Nanobody design against an S-adenosylmethionine decarboxylase proenzyme

The target is the S-adenosylmethionine decarboxylase proenzyme from Eubacteriales, the precursor of an enzyme of polyamine synthesis. The site spans a helical surface of mixed charged and hydrophobic residues and a neighboring strand. All structures and effects described here come from a prediction model rather than measurement, so real binding may differ.

Target sequence: MAYQLFLDLYDCNKNKIDDLELVTEIAHKAISDIGAYIVEECSHKFSPIGITYIAVISTSHFSIHTWPEYGYAAIDIFSCDKKIPDSIGEFLKNAFEAKSIKQNRFNRDIKGGA

Starting nanobody: QVQLQESGGGLVQAGGSLRLSCAASGNISSLNDLGWYRQAPGKERELVASIIIRDITDYADSVKGRFTISRDNAKNTVYLQMNSLKPEDTAVYYCAARRFVRTSGSRPILIAEYYWGQGTQVTVSS

The two are predicted to dock like this:
């Protein structure tokens, strides 16, 4: 069973979601708290604002996309062999100072079919 | 190659305060986070508080509003201010650090390395 979590963070601190070093360190903590390690990562800080961070992790992938102009961040977590702890969304909400968070969870049956 | 030394534990009455200190030394560059964990007799070790860059913190629900983690980068020291202590806070408190390091070889990856102190006893009497 593969586990997918989509997080929408609203009304974030606009400076924090545009701070590449901070976004990267928050991602590292979140990935480690899931119990994963990073195989490869890359990131880009857009001009004039906005960040994309992507990591290939031991359990598949982790990504963050930010729109500081809207105070919004989209976070995708895909794990092929571990459930994603509920505490991860709460940490990310607090770390980016989001006023609200929307979480959508999906299970993907990798052995599926009848 | 990271050494963590805790201090400040002891016996205190309920409602009292303690301040724990943890000094980090050795190869301390690129420590990603520092924190405090605790383990009560017969229980699993649990996160109490952690801190990363820009003072982003993470607290266990049981200590929010009572405990404050902080760091002094010049001294490479992390502190845990514990106020309004309760008997259920009785535990051995461990300083911990986590660092991402790149492995050697032809296919390097980033892994988390964990470092632990030896622990300091905190006892809260009723």
């Amino acid at each position: 069973m593969a586990y997918q979590l989509f997080l929408d963070l609203y009304d974030c601190n606009k400076n924090k979601i545009d701070d590449l070093e901070l976004v990267t360190e928050i991602a590292h903590k979140a990935i480690s708290d899931i119990g994963a390690y990073i195989v490869e990562e890359c990131s880009h800080k857009f001009s004039p604002i906005g960040i994309t961070y992507i990591a290939v992790i031991s359990t598949s992938h982790f990504s963050i996309h930010t729109w500081p102009e809207y105070g919004y961040a989209a976070i995708d977590i895909f794990s092929c062999d571990k459930k994603i702890p509920d505490s991860i969304g709460e940490f990310l909400k607090n770390a980016f100072e989001a006023k609200s968070i929307k979480q959508n969870r999906f299970n993907r049956d990798i052995k599926g079919g009848a | 190659q990271v050494q963590l030394q805790e201090s400040g534990g002891g016996l205190v009455q309920a409602g009292g305060s303690l301040r724990l200190s943890c000094a980090a030394s050795g190869n301390i560059s690129s420590l990603n986070d520092l924190g405090w964990y605790r383990q009560a007799p017969g229980k699993e070790r649990e996160l109490v508080a952690s801190i990363i860059i820009r003072d982003i913190t993470d607290y266990a629900d049981s200590v929010k509003g009572r405990f404050t983690i902080s760091r002094d980068n010049a001294k490479n020291t992390v502190y845990l201010q514990m106020n309004s202590l309760k008997p259920e806070d009785t535990a051995v408190y461990y300083c911990a650090a986590r660092r991402f390091v790149r492995t050697s070889g032809s296919r390097p990856i980033l892994i988390a390395e964990y470092y632990w102190g030896q622990g300091t006893q905190v006892t809260v009497s009723s």

Numbering is sequential along each chain rather than by an antibody scheme. Changes are always in the nanobody, and each candidate is made from the current lead and compared with it.

The first candidate is R54L in CDR2, where the arginine forms salt bridges with target D19 and E21 and rests against L22. It is predicted to bind far worse, and the model cannot place it reliably. Leucine could suit L22, but it probably leaves the acidic patch without a needed positive partner.

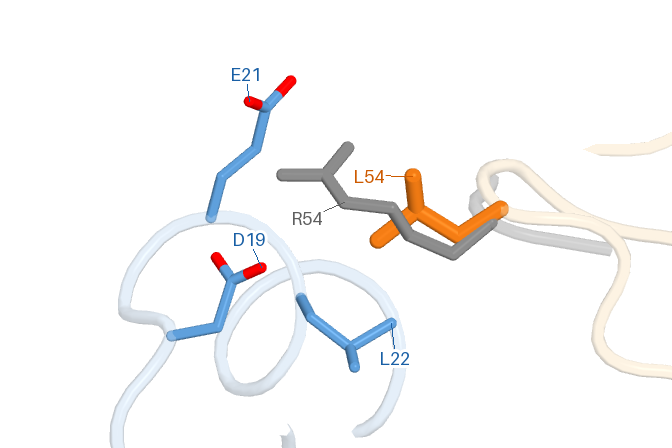
R54L beside target D19, E21 and L22, with the old side chain in gray, the new one in orange and target residues in blue. Each close-up shows one of several predicted models, with close polar atoms joined by dashes; a bond that most other predictions lack is treated as absent in the text.

L31F enlarges a CDR1 residue that has no consistent contact with the target. Predicted binding stays about the same. The phenylalanine makes no lasting contact either, which likely explains the indifference, though binder I56 trades target K16 for I26.

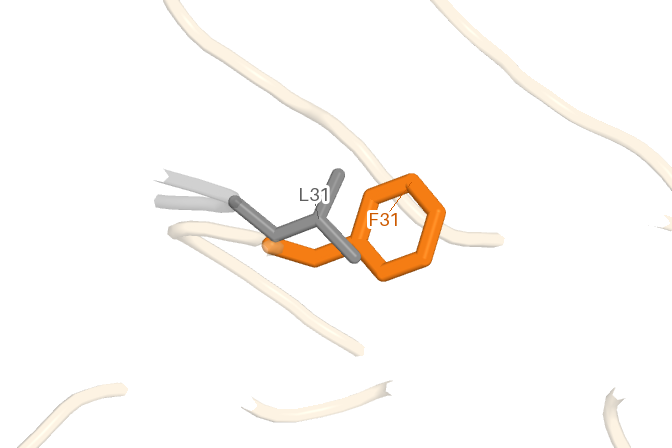
L31F, with no target residue near enough to show.

D33E lengthens a CDR1 aspartate that only grazes target K29. The change is computed to be roughly neutral. Glutamate reaches K29, packing against it and forming a salt bridge, while binder I56 loses target K16. Binder D58 already pairs with K29, so more negative charge may add little.

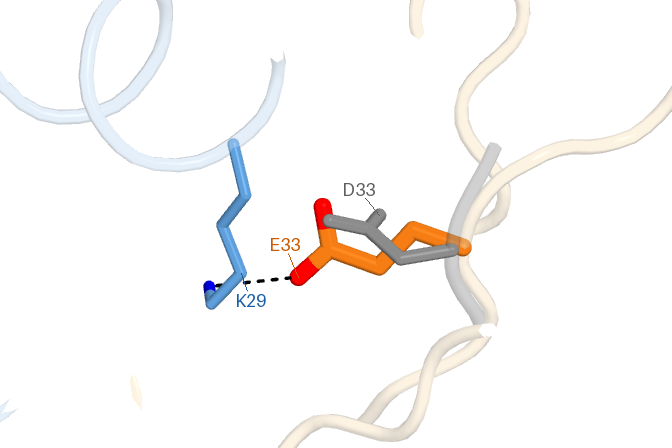
D33E with target K29.

D33S replaces the same aspartate, at the fringe of target K29, with a small, neutral side chain. This candidate is expected to be a much weaker binder. No dependable bound structure emerges, and so faint an original contact does not explain the drop.

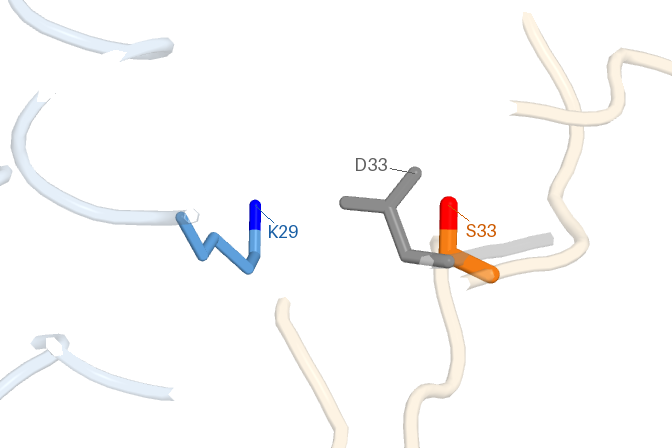
D33S with target K29.

In CDR3, R98N replaces an arginine that hydrogen bonds to target S32 and forms a salt bridge with the target's own D33, despite the like charge of K29 nearby. The change is computed to be strongly unfavorable, leaving the binding mode uncertain. Asparagine presumably lacks the reach and charge to serve S32 and D33.

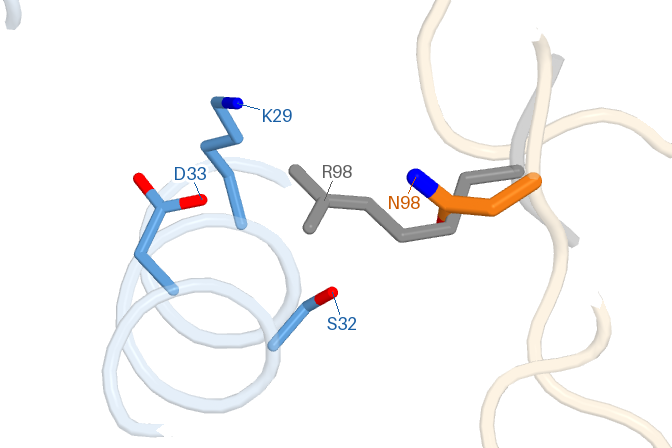
R98N with target K29, S32 and D33.

P108G swaps out a CDR3 proline that just brushes target V39. Predicted binding is essentially unchanged. Glycine is equally marginal there, and the loop seems not to depend on proline's rigidity.

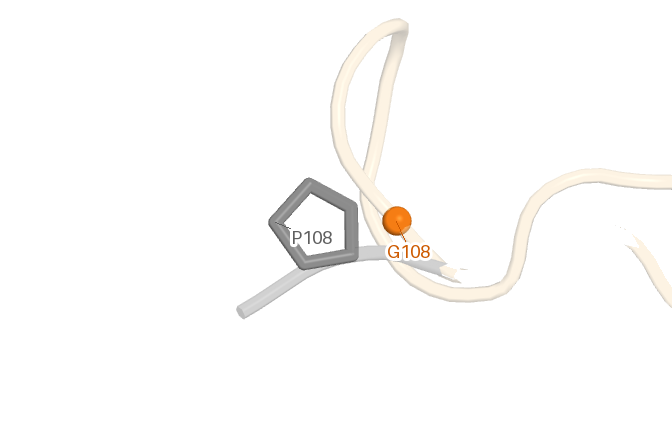
P108G, with no target residue close enough to draw.

Next door, I109V trims an isoleucine lying against target Y37. This candidate is predicted to bind more tightly and becomes the current lead. Valine keeps Y37 and also meets V39, suggesting a better hydrophobic fit along the target strand.

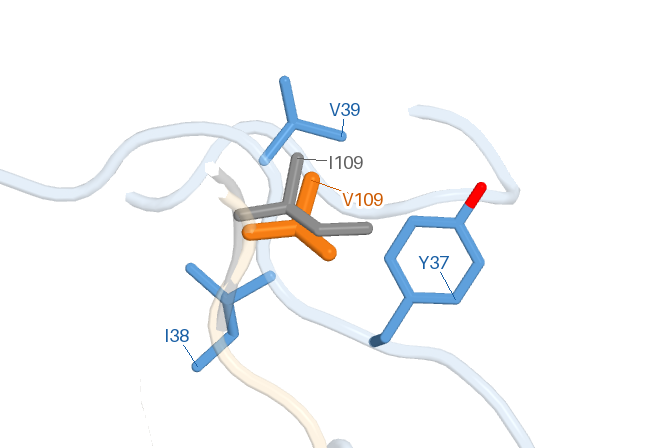
I109V with target Y37, I38 and V39.

I56L rearranges a CDR2 side chain that, in the current lead, nestles among target L22, I26, F91 and A95. The result is expected to be a far weaker binder. Leucine retains I26 and A95 but loses L22 and F91. Binder I52 also leaves target I26, and binder S50 loses its hydrogen bond to K29. Since the two isomers differ in where they branch, this hydrophobic patch appears to select for shape.

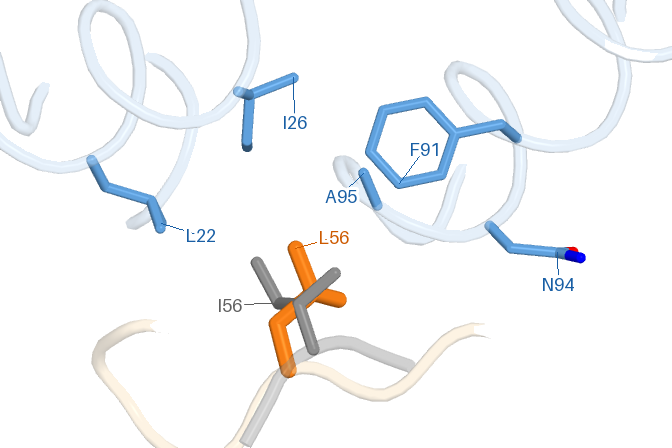
I56L among target L22, I26, F91, N94 and A95.

Y114W enlarges a CDR3 aromatic that only skims target S32. The change is computed to be favorable and joins I109V in the current lead. Tryptophan remains just as peripheral, and the hydrogen bond from binder S50 to target K29 disappears, so the contacts do not account for the gain. The larger ring might support CDR3 from within the nanobody.

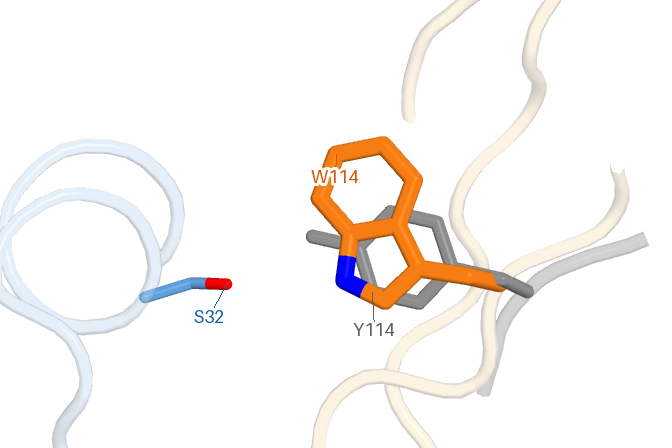
Y114W with target S32.

D33T returns to the CDR1 aspartate at the edge of target K29. This candidate is predicted to bind better, and the change is carried forward. Threonine has no persistent target contact. With glutamate neutral and serine strongly unfavorable on an earlier lead, neither charge nor a hydroxyl explains the pattern. An effect on loop shape is possible, but that is a guess.

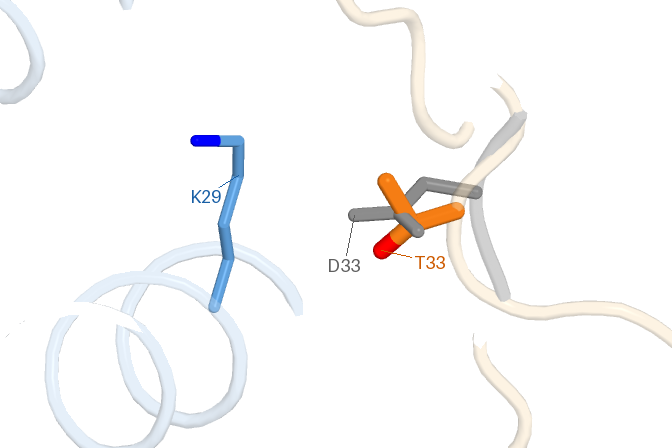
D33T with target K29.

I111V shortens a CDR3 isoleucine that sits against target Y37. The candidate is expected to bind about as well as the current lead, so it is not adopted. Valine still reaches Y37, and the missing methyl group apparently matters little.

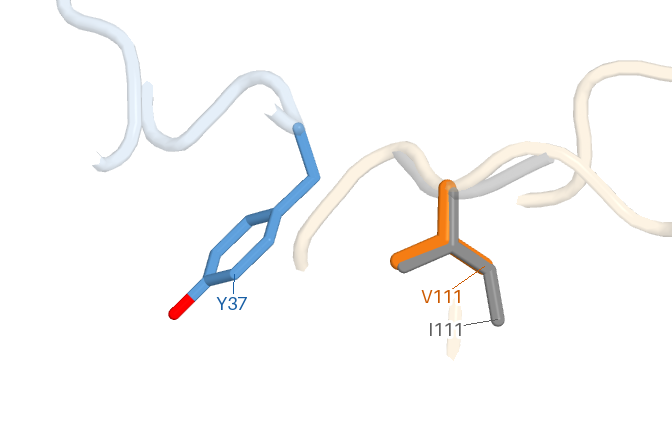
I111V with target Y37.

I52P puts proline in place of a CDR2 isoleucine that contacts target I26 and K29. It is predicted to bind much more weakly, and no trustworthy complex is obtained. Proline offers less reach, restricts the backbone and lacks an amide hydrogen, so it may disturb both the packing and the loop carrying binder R54 and I56.

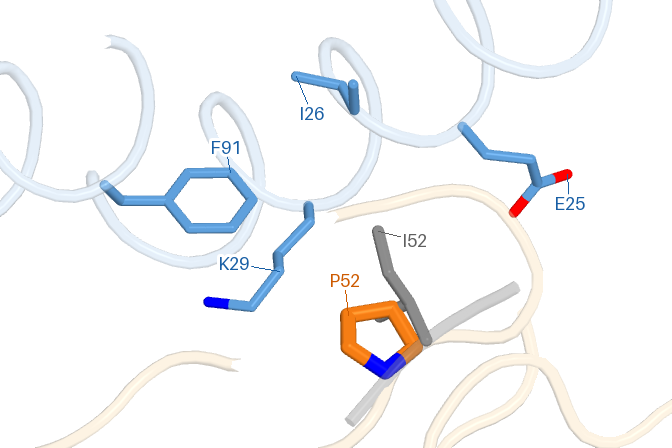
I52P overlaid on the earlier design's pose, with target E25, I26, K29 and F91.

T103S removes a methyl group from a CDR3 residue with no stable target contact. The computed effect is negligible. Serine does not engage the target either, consistent with a position outside the interface.

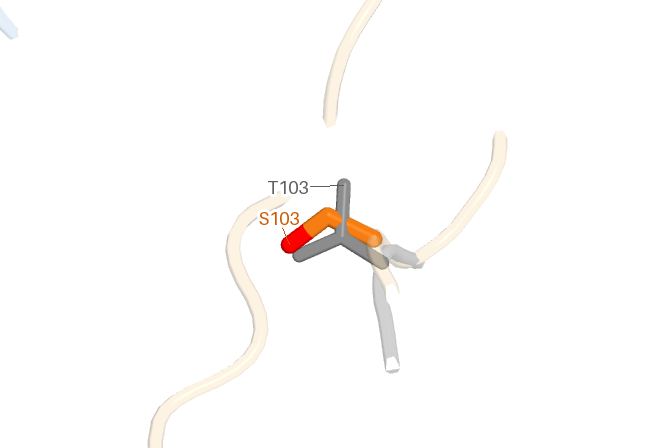
T103S, with no target residue within drawing range.

I53Y introduces an aromatic ring in CDR2, where isoleucine lies against target E21, L22 and E25. This candidate is predicted to bind far worse. Tyrosine keeps those neighbors and even hydrogen bonds to E21, but binder R54 loses its salt bridge to that glutamate. The bulky ring may crowd this part of the interface.

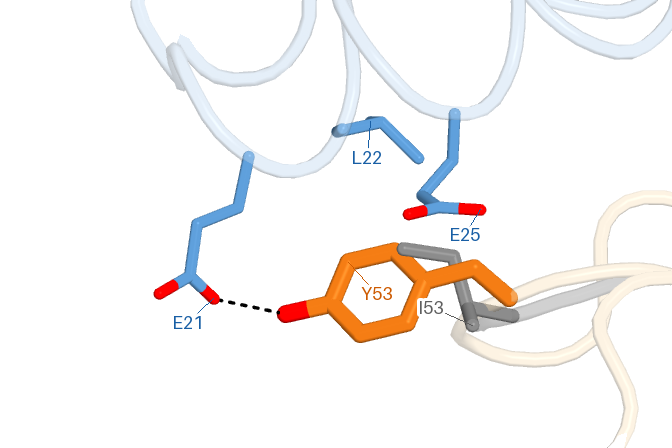
I53Y with target E21, L22 and E25.

I111A cuts the isoleucine resting on target Y37 back to a methyl group. Predicted binding holds roughly level. Alanine hardly reaches Y37, which, together with the valine result, suggests that this contact contributes little.

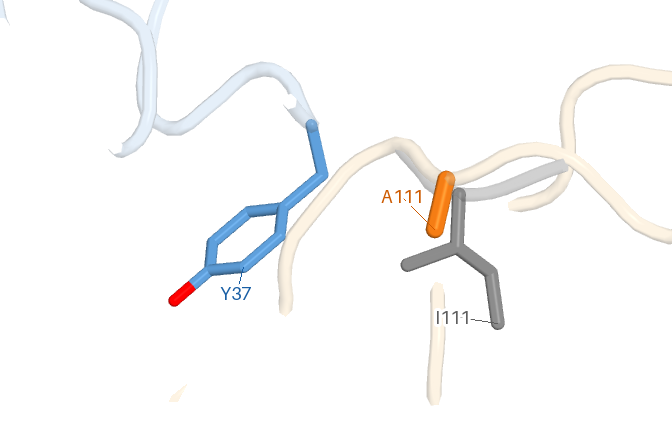
I111A with target Y37.

I53V shrinks the isoleucine beside target E21, L22 and E25. The change is computed to be about neutral. Valine keeps only E25, and binder R54 again loses its salt bridge to E21. That loss alone therefore seems tolerable, making bulk the likelier problem with tyrosine.

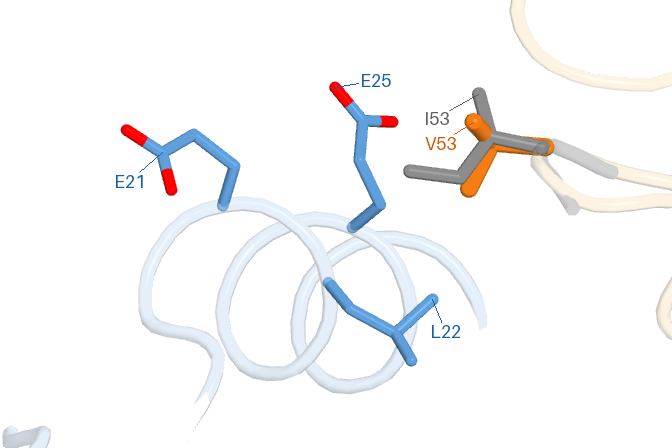
I53V with target E21, L22 and E25.

V109L enlarges the valine that contacts target Y37 and V39. The candidate is expected to be neither a stronger nor a weaker binder, and valine stays. Leucine touches the same residues, so reaching V39 as well as Y37 may matter more than side chain size.

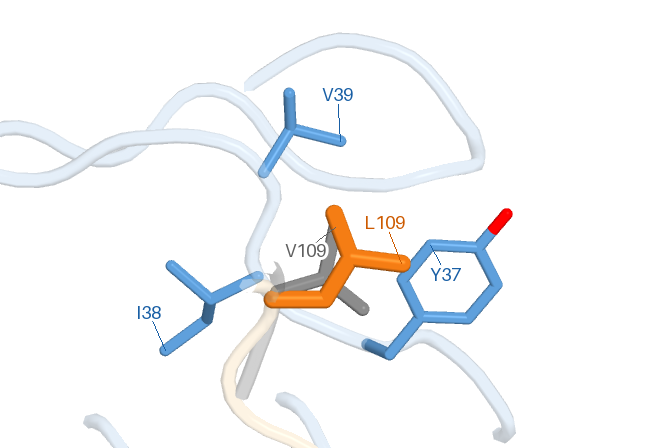
V109L with target Y37, I38 and V39.

The best design overall combines I109V, Y114W and D33T. It is predicted to bind far better than the starting nanobody, and its interface is modelled with confidence.

Final nanobody: QVQLQESGGGLVQAGGSLRLSCAASGNISSLNTLGWYRQAPGKERELVASIIIRDITDYADSVKGRFTISRDNAKNTVYLQMNSLKPEDTAVYYCAARRFVRTSGSRPVLIAEWYWGQGTQVTVSS

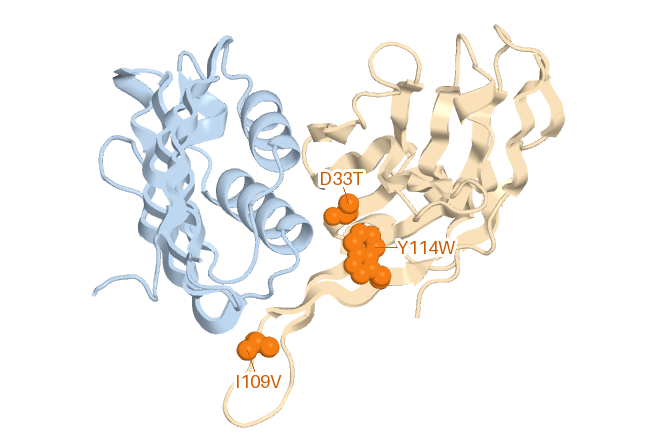
The final complex, with the target in pale blue, the nanobody in pale orange and the changed side chains as orange spheres.

For this target, the predictions favor a CDR2 that matches the helices in both charge and shape. That means arginine at binder 54 for target D19 and E21, isoleucine at 56 for L22, I26, F91 and A95, isoleucine at 52 for I26 and K29, and a compact aliphatic residue at 53. In CDR3, they favor arginine at 98 for target S32 and D33, and valine or leucine at 109 across Y37 and V39. Threonine at binder 33 and tryptophan at 114 are also preferred, for reasons the contacts leave open.

The modelled interface also pairs binder N32 with target E25, D58 with K29 and F91, K64 with E90, F100 with H28 and S32, R102 with E41, and the L110 backbone with that of I38, although these positions are untested. Binder positions 31, 103, 108 and 111 tolerate the changes tried. The predictions argue against neutral replacements for R54 or R98, proline at 52, a bulky ring at 53, leucine at 56 and serine at 33.